Student: The target is the putative catalytic core domain-containing protein of a MazG NTP pyrophosphohydrolase from Nostocaceae. Its site mixes greasy side chains with polar and charged ones. How can a nanobody cover the first kind without leaving the others short of partners?

Target: MTPVVKPSSWLEKGIQLKKVNNINLFKITDELSDRMQELVDKKTADSQTPEEEAELEAIGELVIIVTYINGMIANEARESNEPGNRDMGIDRN

Starting nanobody: EVQLVESGGGLVQAGGSLRLFCAASGFLISLNAMAWLRQAPGKRREWVATIPPIGNTAYADSVKDRFTISRDNAKNTVSLQMNSLKPEDTAIYFCARLKDLTAGINDPEFDYWGQGTQVTVSS

Co-folded model of the target and the binder:
């Protein structure tokens, strides 16, 4: 029986808050980073199992979600009128 | 093993254009924030542009509206289109991977970068 790996499967162990320039942003943990690298190495070697392929896809979805949320947090912090924090904000084009 | 290889540098006249490329291996650019940095002779390395896995790109004020960072996930490459080049753009340009997923932080931390490619802008 192969358990279904979802983006939420990595939420507790794989995502942490980190304070950057007085803004709390989400960051991937070393544990998730190491697992991602292991899965990518197997993908490059053409040696992933179907379960590992699904796990990498799930991790990818989690990364995208977290990145989007971080973008919203950074944009809101910039709009709080802190002149020194505008620098590298995410622009909507 | 993570590797970043820059290319496309050269000598160009002021007002001209140049496109830099960064070939990544050992990781997926689709899951990482990537940046271009540059270092002029005798100066500190400075941030130029960042492209996150999703969301808007970000640029240093000195290059905004002249440079465009982009990526091709299928080829696992990052590019920097540089237009309206000025002599002060002369530098070694580095492709780098951010440790964090966010383009919106000051003084980001990088964990890998390439050997760099020289861009020289003559007046």
């Amino acid at each position: 029986m192969t358990p279904v790996v979802k983006p939420s499967s990595w939420l507790e162990k794989g995502i942490q808050l980190k304070k950057v320039n007085n803004i709390n942003l989400f960051k991937i943990t070393d544990e998730l980073s190491d697992r991602m690298q292991e899965l990518v190495d197997k993908k490059t070697a053409d040696s992933q199992t179907p379960e590992e392929e699904a796990e990498l896809e799930a991790i990818g979805e989690l990364v995208i979600i977290v990145t989007y949320i971080n973008g919203m947090i950074a944009n809101e912090a910039r709009e709080s009128n802190e002149p020194g924090n505008r620098d590298m904000g995410i622009d909507r084009n | 093993e993570v590797q970043l290889v820059e290319s496309g540098g050269g000598l160009v006249q002021a007002g001209g254009s140049l496109r830099l490329f960064c070939a990544a291996s050992g990781f997926l650019i689709s899951l990482n924030a990537m940046a271009w940095l540059r270092q002029a002779p005798g100066k500190r390395r400075e941030w130029v542009a960042t492209i996150p896995p999703i969301g808007n790109t970000a640029y240093a004020d000195s290059v905004k509206d002249r440079f465009t960072i982009s990526r091709d996930n299928a080829k696992n490459t990052v590019s920097l289109q540089m237009n309206s080049l000025k002599p002060e753009d002369t530098a070694i340009y580095f492709c780098a991977r951010l440790k964090d997923l966010t383009a919106g932080i000051n003084d980001p931390e990088f964990d890998y970068w390439g050997q760099g490619t020289q861009v020289t802008v003559s007046s």

Tutor: We can compare designs, each made from the best so far, called the reference. All structures and binding effects here are computed, and none has been checked by experiment. Edits are always in the binder, and numbering is sequential along each chain, not by an antibody scheme.

Student: Binder Leu31 rests on target Met36 and Gly60, and binder Ile105 on target Val20. What does p.Leu31Phe + p.Ile105Leu do?

Tutor: Predicted affinity falls, and the model cannot place the binder reliably. Both positions stay hydrophobic, so shape may matter, though either edit could be responsible.

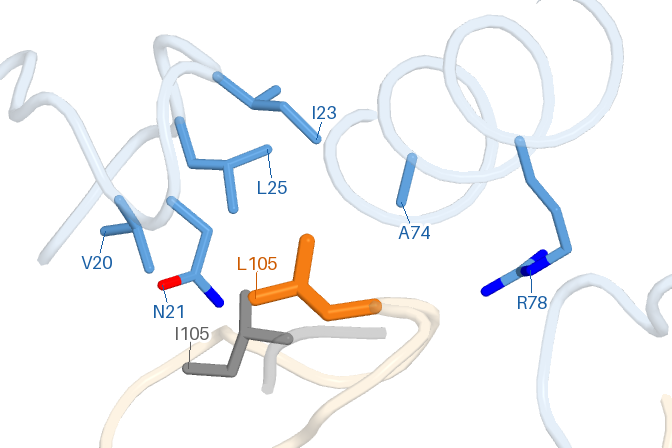
The edit p.Ile105Leu, old side chain gray and new orange, with target Val20, Leu25 and Ala74 in blue. In every panel, a dashed line is a polar contact in that particular model; only those that persist from model to model count as bonds in the text.

Student: And p.Leu28Lys + p.Gly104Asn? The leucine lies against target Val40, and the glycine grazes target Ala74.

Tutor: This design scores far below the reference, with no dependable pose. A charge beside valine could be costly, as could losing glycine's flexibility.

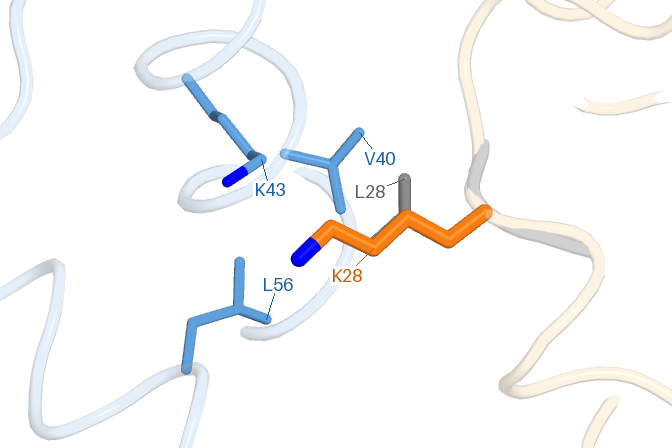
The edit p.Leu28Lys, laid onto the reference pose, near target Val40, Lys43 and Leu56.

Student: In CDR2, binder Pro52 only brushes target Thr67. What about p.Pro52Asp?

Tutor: Predicted affinity rises, making this the reference. The aspartate packs against target Thr67, and in a shifted pose binder Leu31 and Pro53 reach target Val63, while the leucine leaves target Gly60. A short polar group may suit threonine, or removing proline may let the loop settle.

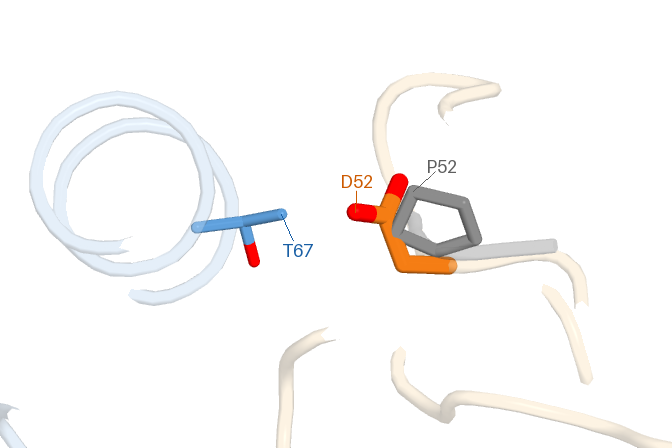
The edit p.Pro52Asp beside target Thr67.

Student: Binder Leu28 covers target Val40, and Leu101 in CDR3 meets target Ile28 and Val63. How does p.Leu28Gln + p.Leu101Phe fare?

Tutor: It scores below the reference. The pose shifts; phenylalanine keeps both partners, but glutamine only skims target Val40, Lys43 and Leu56. Lost hydrophobic packing is a plausible cause, although the bulkier ring may contribute.

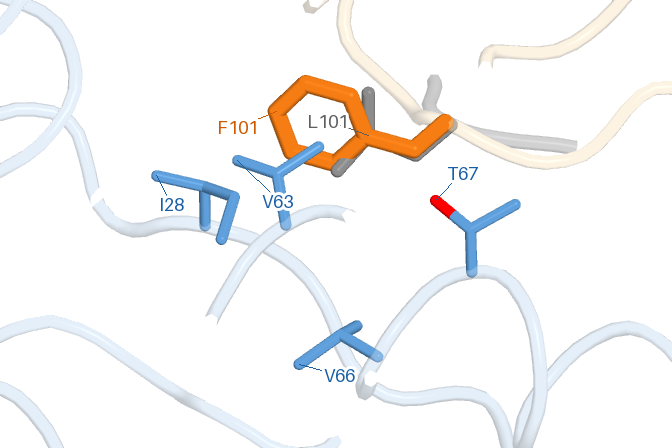
The edit p.Leu101Phe among target Ile28, Val63, Val66 and Thr67.

Student: What of p.Phe27Tyr, where the CDR1 ring lightly touches target Gln37 and Val40?

Tutor: It is predicted to be harmful. Tyrosine has only glancing contact with those residues and target Met36, and binder Leu31 slips off target Val63. The hydroxyl seems to move the pose without finding a partner.

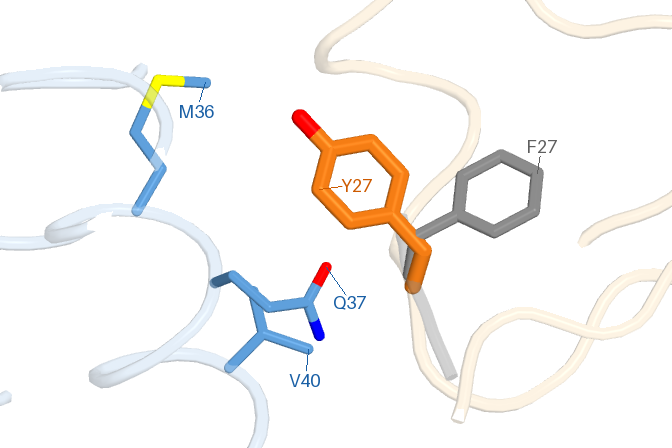
The edit p.Phe27Tyr near target Met36, Gln37 and Val40.

Student: Next to that ring, the backbone of binder Gly26 hydrogen-bonds to target Gln37. What happens with p.Gly26Asp + p.Phe27Leu?

Tutor: Binding is less likely, by the model. Aspartate keeps the backbone bond and adds a hydrogen bond to target Thr44, but sits near target Asp41; leucine just grazes target Val40. Charge repulsion or the missing ring may outweigh the shifted pose's gains, including a salt bridge from binder Asp100 to target Lys18.

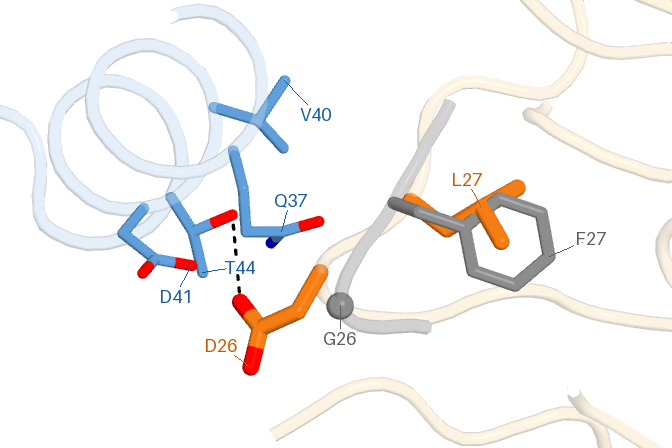
The edits p.Gly26Asp + p.Phe27Leu with target Gln37, Val40, Asp41 and Thr44.

Student: And p.Leu101Gly, at the contact with target Ile28 and Val63?

Tutor: Predicted affinity falls sharply, and no reliable pose emerges. Glycine has no side chain to cover that greasy patch, which suggests the leucine is an anchor.

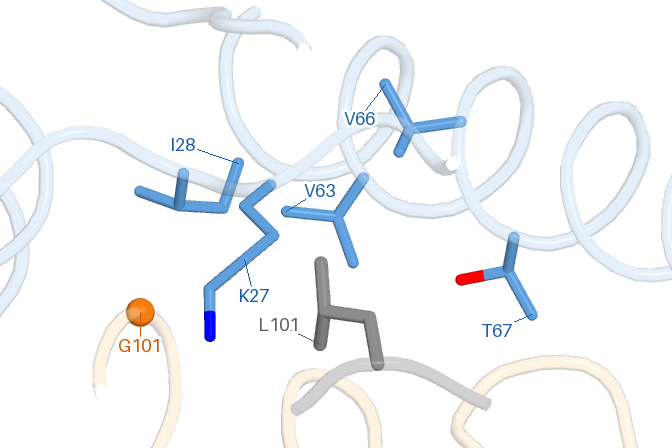
The edit p.Leu101Gly, laid onto the reference pose, with target Ile28, Val63 and Val66.

Student: Binder Tyr59 has no steady partner, and binder Asp107 brushes target Asn21, Asp91 and Asn93. What about p.Tyr59Ile + p.Asp107Thr?

Tutor: The pair is predicted to be helpful and is carried forward. Isoleucine also lacks a steady partner, threonine skims target Gly89, and binder Thr102 gains packing against target Leu25. The benefit may be indirect; these contacts don't settle its source.

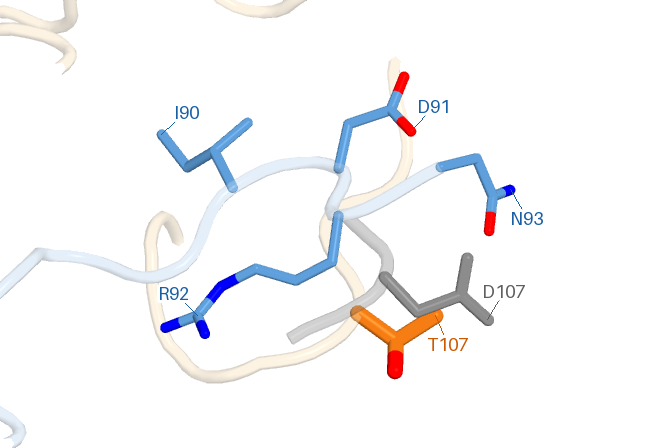
The edit p.Asp107Thr near target Ile90, Asp91, Arg92 and Asn93.

Student: Take p.Pro53Val + p.Ile105Leu. The proline sits on target Val63 and Thr67, the isoleucine on target Val20, Leu25 and Ala74.

Tutor: That design scores below the reference. Valine keeps the proline's partners, but leucine holds only target Val20, and binder Neighbouring Asn106 loses its packing against target Asn21. Isoleucine's branching may fit better, or proline's rigidity may matter.

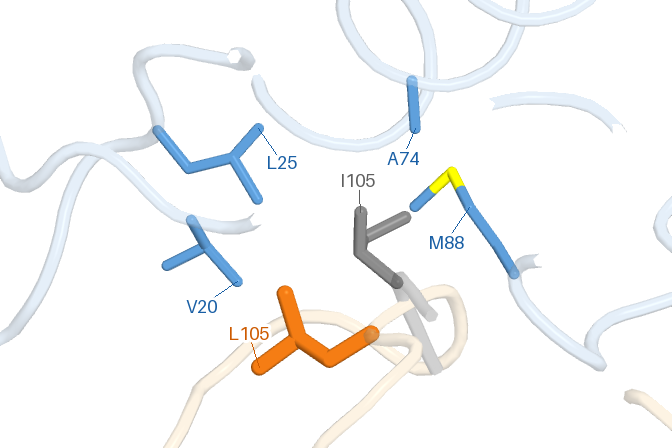
The edit p.Ile105Leu with target Val20, Leu25, Ala74 and Met88.

Student: With binder Gly26 bonded to target Gln37 and binder Leu31 against target Met36, what does p.Gly26Leu + p.Leu31Trp do?

Tutor: Predicted affinity is about level, so the reference stays. The pose is different, however: tryptophan meets target Asn21 and Ile23 and bonds through its backbone to target Arg78, while the new leucine grazes target Arg86. This says little about whether tryptophan fits the original spot.

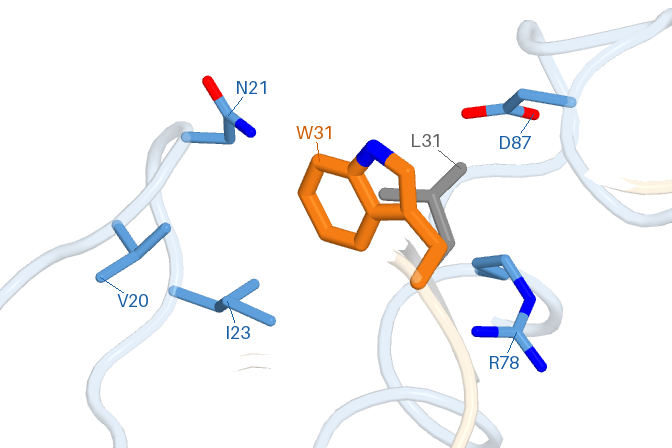
The edit p.Leu31Trp, old binder laid onto the new pose, near target Asn21, Ile23 and Arg78.

Student: Binder Asp52 contacts target Thr67, and binder Ile54 spans target Ile64, Thr67 and Tyr68. How about p.Asp52Leu + p.Ile54Leu?

Tutor: The model makes binding much less likely. Binder Leu52 still meets target Thr67, but binder Leu54 retains only target Tyr68. Moving the branch may spoil the fit along this helix, though losing aspartate could also count.

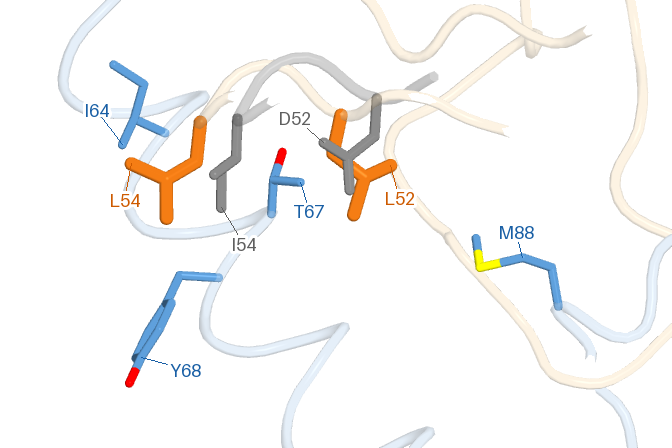
The edits p.Asp52Leu + p.Ile54Leu with target Ile64, Thr67 and Tyr68.

Student: What if that isoleucine changes along with the glycine bonded to target Gln37, in p.Gly26Gln + p.Ile54Thr?

Tutor: Predicted affinity falls steeply, leaving no trustworthy pose. Threonine branches like isoleucine but is smaller and polar, so it may cover the helix poorly. The glutamine's share is unknown.

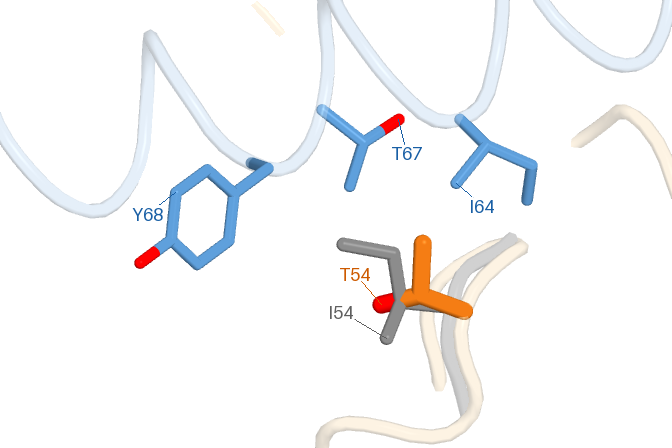
The edit p.Ile54Thr, laid onto the reference pose, with target Ile64, Thr67 and Tyr68.

Student: Binder Thr102 lies against target Lys18 and Leu25, and binder Thr107 skims target Gly89. What comes of p.Thr102Val + p.Thr107Asp?

Tutor: It scores above the reference and replaces it. In a shifted pose, valine packs against target Asn70, the backbones of binder Asn106 and the restored Asp107 bond to target Asn21, and binder Asp100 reaches target Val20. CDR3 appears better seated, but neither edit can be credited alone.

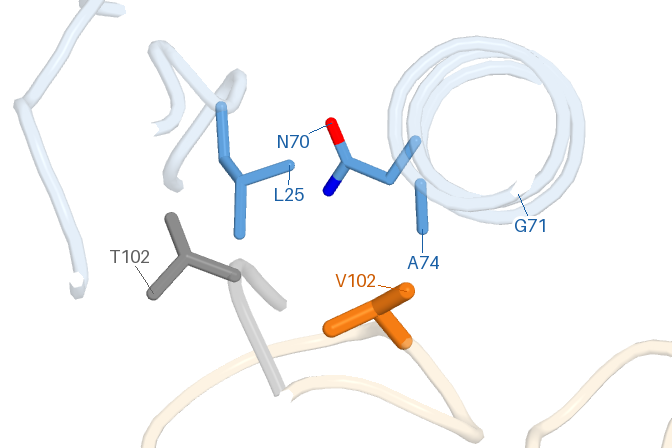
The edit p.Thr102Val, old binder laid onto the new pose, near target Leu25, Asn70 and Ala74.

Student: Binder Gly104 now has no lasting target contact. Does p.Gly104Met matter?

Tutor: It is predicted to be harmful. Methionine finds no steady partner either, and the pose shifts, taking binder Asp100 off target Val20. Perhaps the loop needs glycine's backbone freedom.

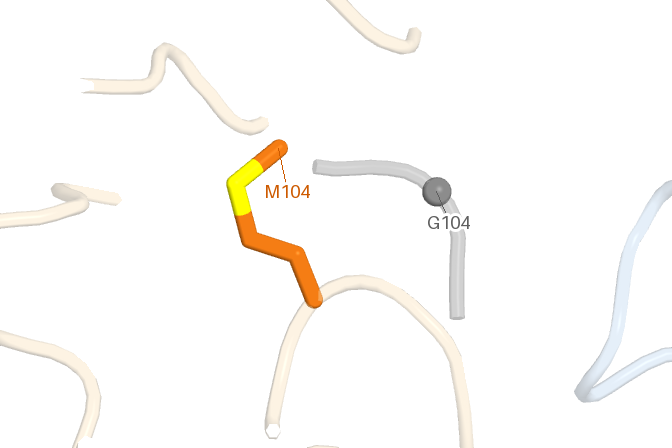
The edit p.Gly104Met, old binder laid onto the new pose, with no target residue close enough to draw.

Student: And p.Ala103Val, next door and likewise without a steady contact?

Tutor: It is predicted to be harmless, with no clear gain, so the reference stands. Valine brushes target Ala74, and a shift brings binder Trp47 against target Met88. This position probably has some spare room.

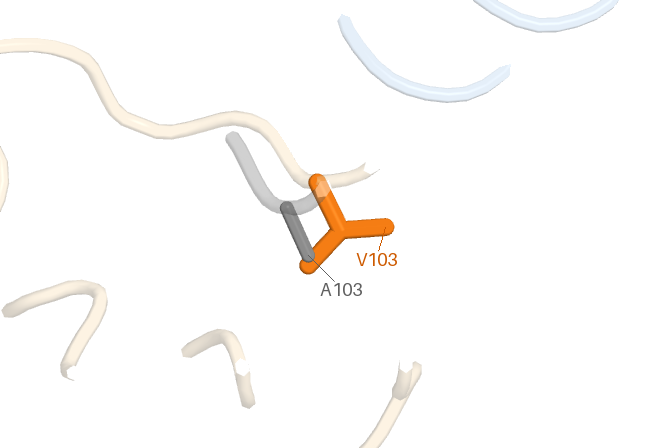
The edit p.Ala103Val, with no target residue close enough to draw.

Student: What about p.Leu28Tyr + p.Asp52Met, at the contacts with target Val40 and Thr67 respectively?

Tutor: The design scores far below the reference. Both contacts persist, and tyrosine adds target Lys43. As the pose shifts, binder Val102 gains target Leu25 and binder Asp100 loses target Val20. The contacts hardly explain so large a drop, though extra bulk may be involved.

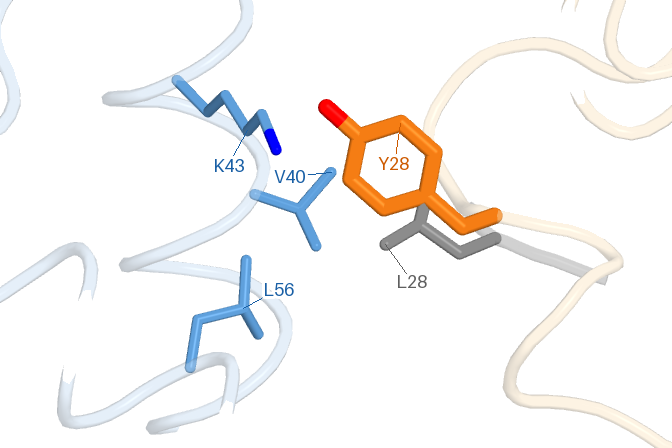
The edit p.Leu28Tyr beside target Val40, Lys43 and Leu56.

Student: Binder Asp100 rests on target Val20 and forms a salt bridge with target Lys27. What does p.Asp100Lys do?

Tutor: Binding becomes far less likely, by the model. The binder takes a different pose, with its new lysine just grazing target Met72. Reversing the charge probably turns attraction to target Lys27 into repulsion.

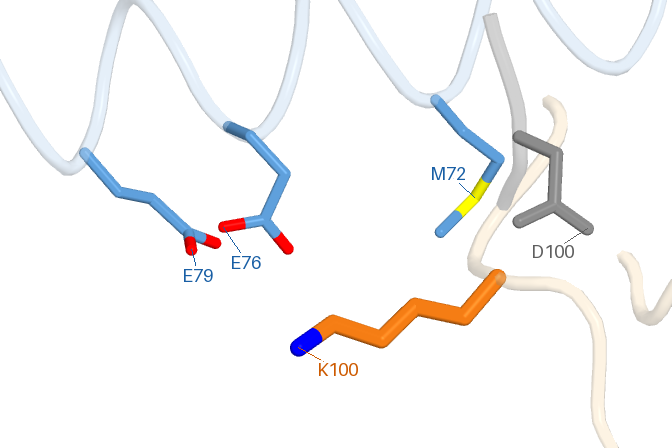
The edit p.Asp100Lys, old binder laid onto the new pose, near target Met72, Glu76 and Glu79.

Student: Binder Leu31 touches target Met36 and Val63. Binder Leu101 nestles among target Ile28, Val63 and Val66, its backbone bonded to target Asn70. How does p.Leu31Phe + p.Leu101Tyr fare?

Tutor: Predicted affinity falls a long way. In a shifted pose, phenylalanine meets target Met36, Leu56 and Gly60, but tyrosine only skims target Thr67, and neighbouring CDR3 residues lose contacts with target Asn21 and Asn70. A large ring with a polar tip probably suits the leucine's patch poorly, although both edits may contribute.

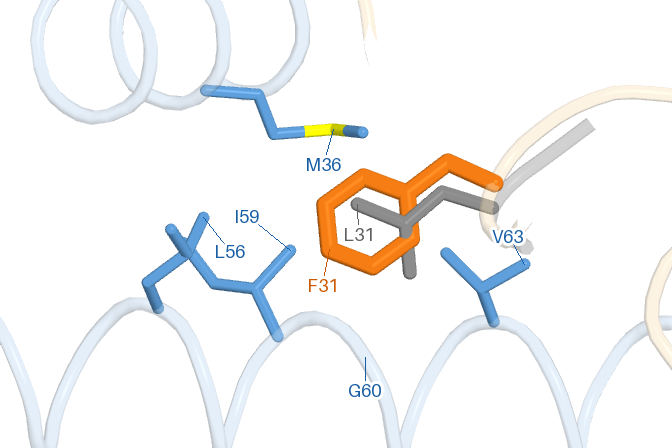
The edit p.Leu31Phe among target Met36, Leu56, Gly60 and Val63.

Student: And p.Pro53Leu, where the proline lies against target Val63 and Thr67?

Tutor: It is predicted to be very harmful, and the binder cannot be placed with confidence. Proline's compact ring may both fit the helix surface and hold CDR2 in shape.

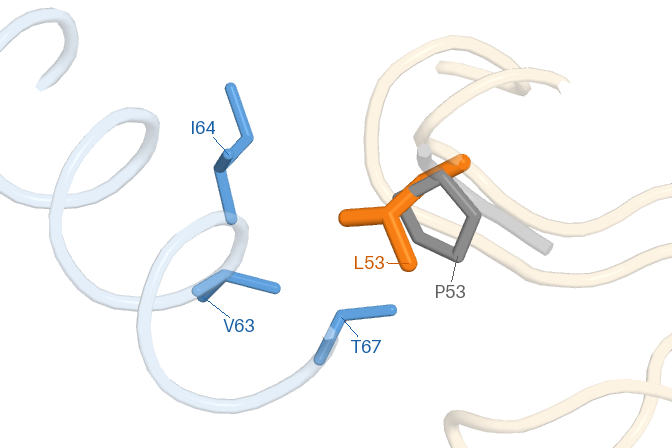
The edit p.Pro53Leu with target Val63, Ile64 and Thr67.

Student: Which design is best overall?

Tutor: The one carrying p.Pro52Asp + p.Tyr59Ile + p.Thr102Val. It scores far above the start, with moderate confidence in its predicted interface.

Its sequence: EVQLVESGGGLVQAGGSLRLFCAASGFLISLNAMAWLRQAPGKRREWVATIDPIGNTAIADSVKDRFTISRDNAKNTVSLQMNSLKPEDTAIYFCARLKDLVAGINDPEFDYWGQGTQVTVSS

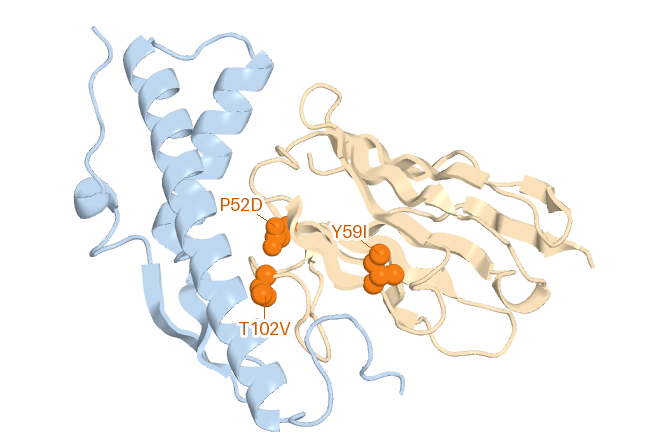
The final complex, target pale blue and binder pale orange, with side chains that differ from the start as orange spheres.

Student: So what does this target want from a binder?

Tutor: The predictions favor closely fitting aliphatic side chains: binder Leu101 against target Ile28, Val63 and Val66; binder Pro53 and Ile54 along the helix around target Thr67; binder Leu28 and Leu31 on target Val40 and Met36; and binder Ile105 on target Leu25. Binder Val102 meets target Asn70 in the best design. Among polar contacts, they favor binder Asp52 by target Thr67, binder Asp100 opposite target Lys27, and backbone bonds to target Asn21 and Gln37.

Single edits argue against stripping the side chain from binder position 101, making 100 positive, enlarging 53 or 104, or adding a hydroxyl at 27. Paired edits suggest, less firmly, avoiding polar residues at 28 and 54, aromatic rings at 101, and leucine in place of either interface isoleucine.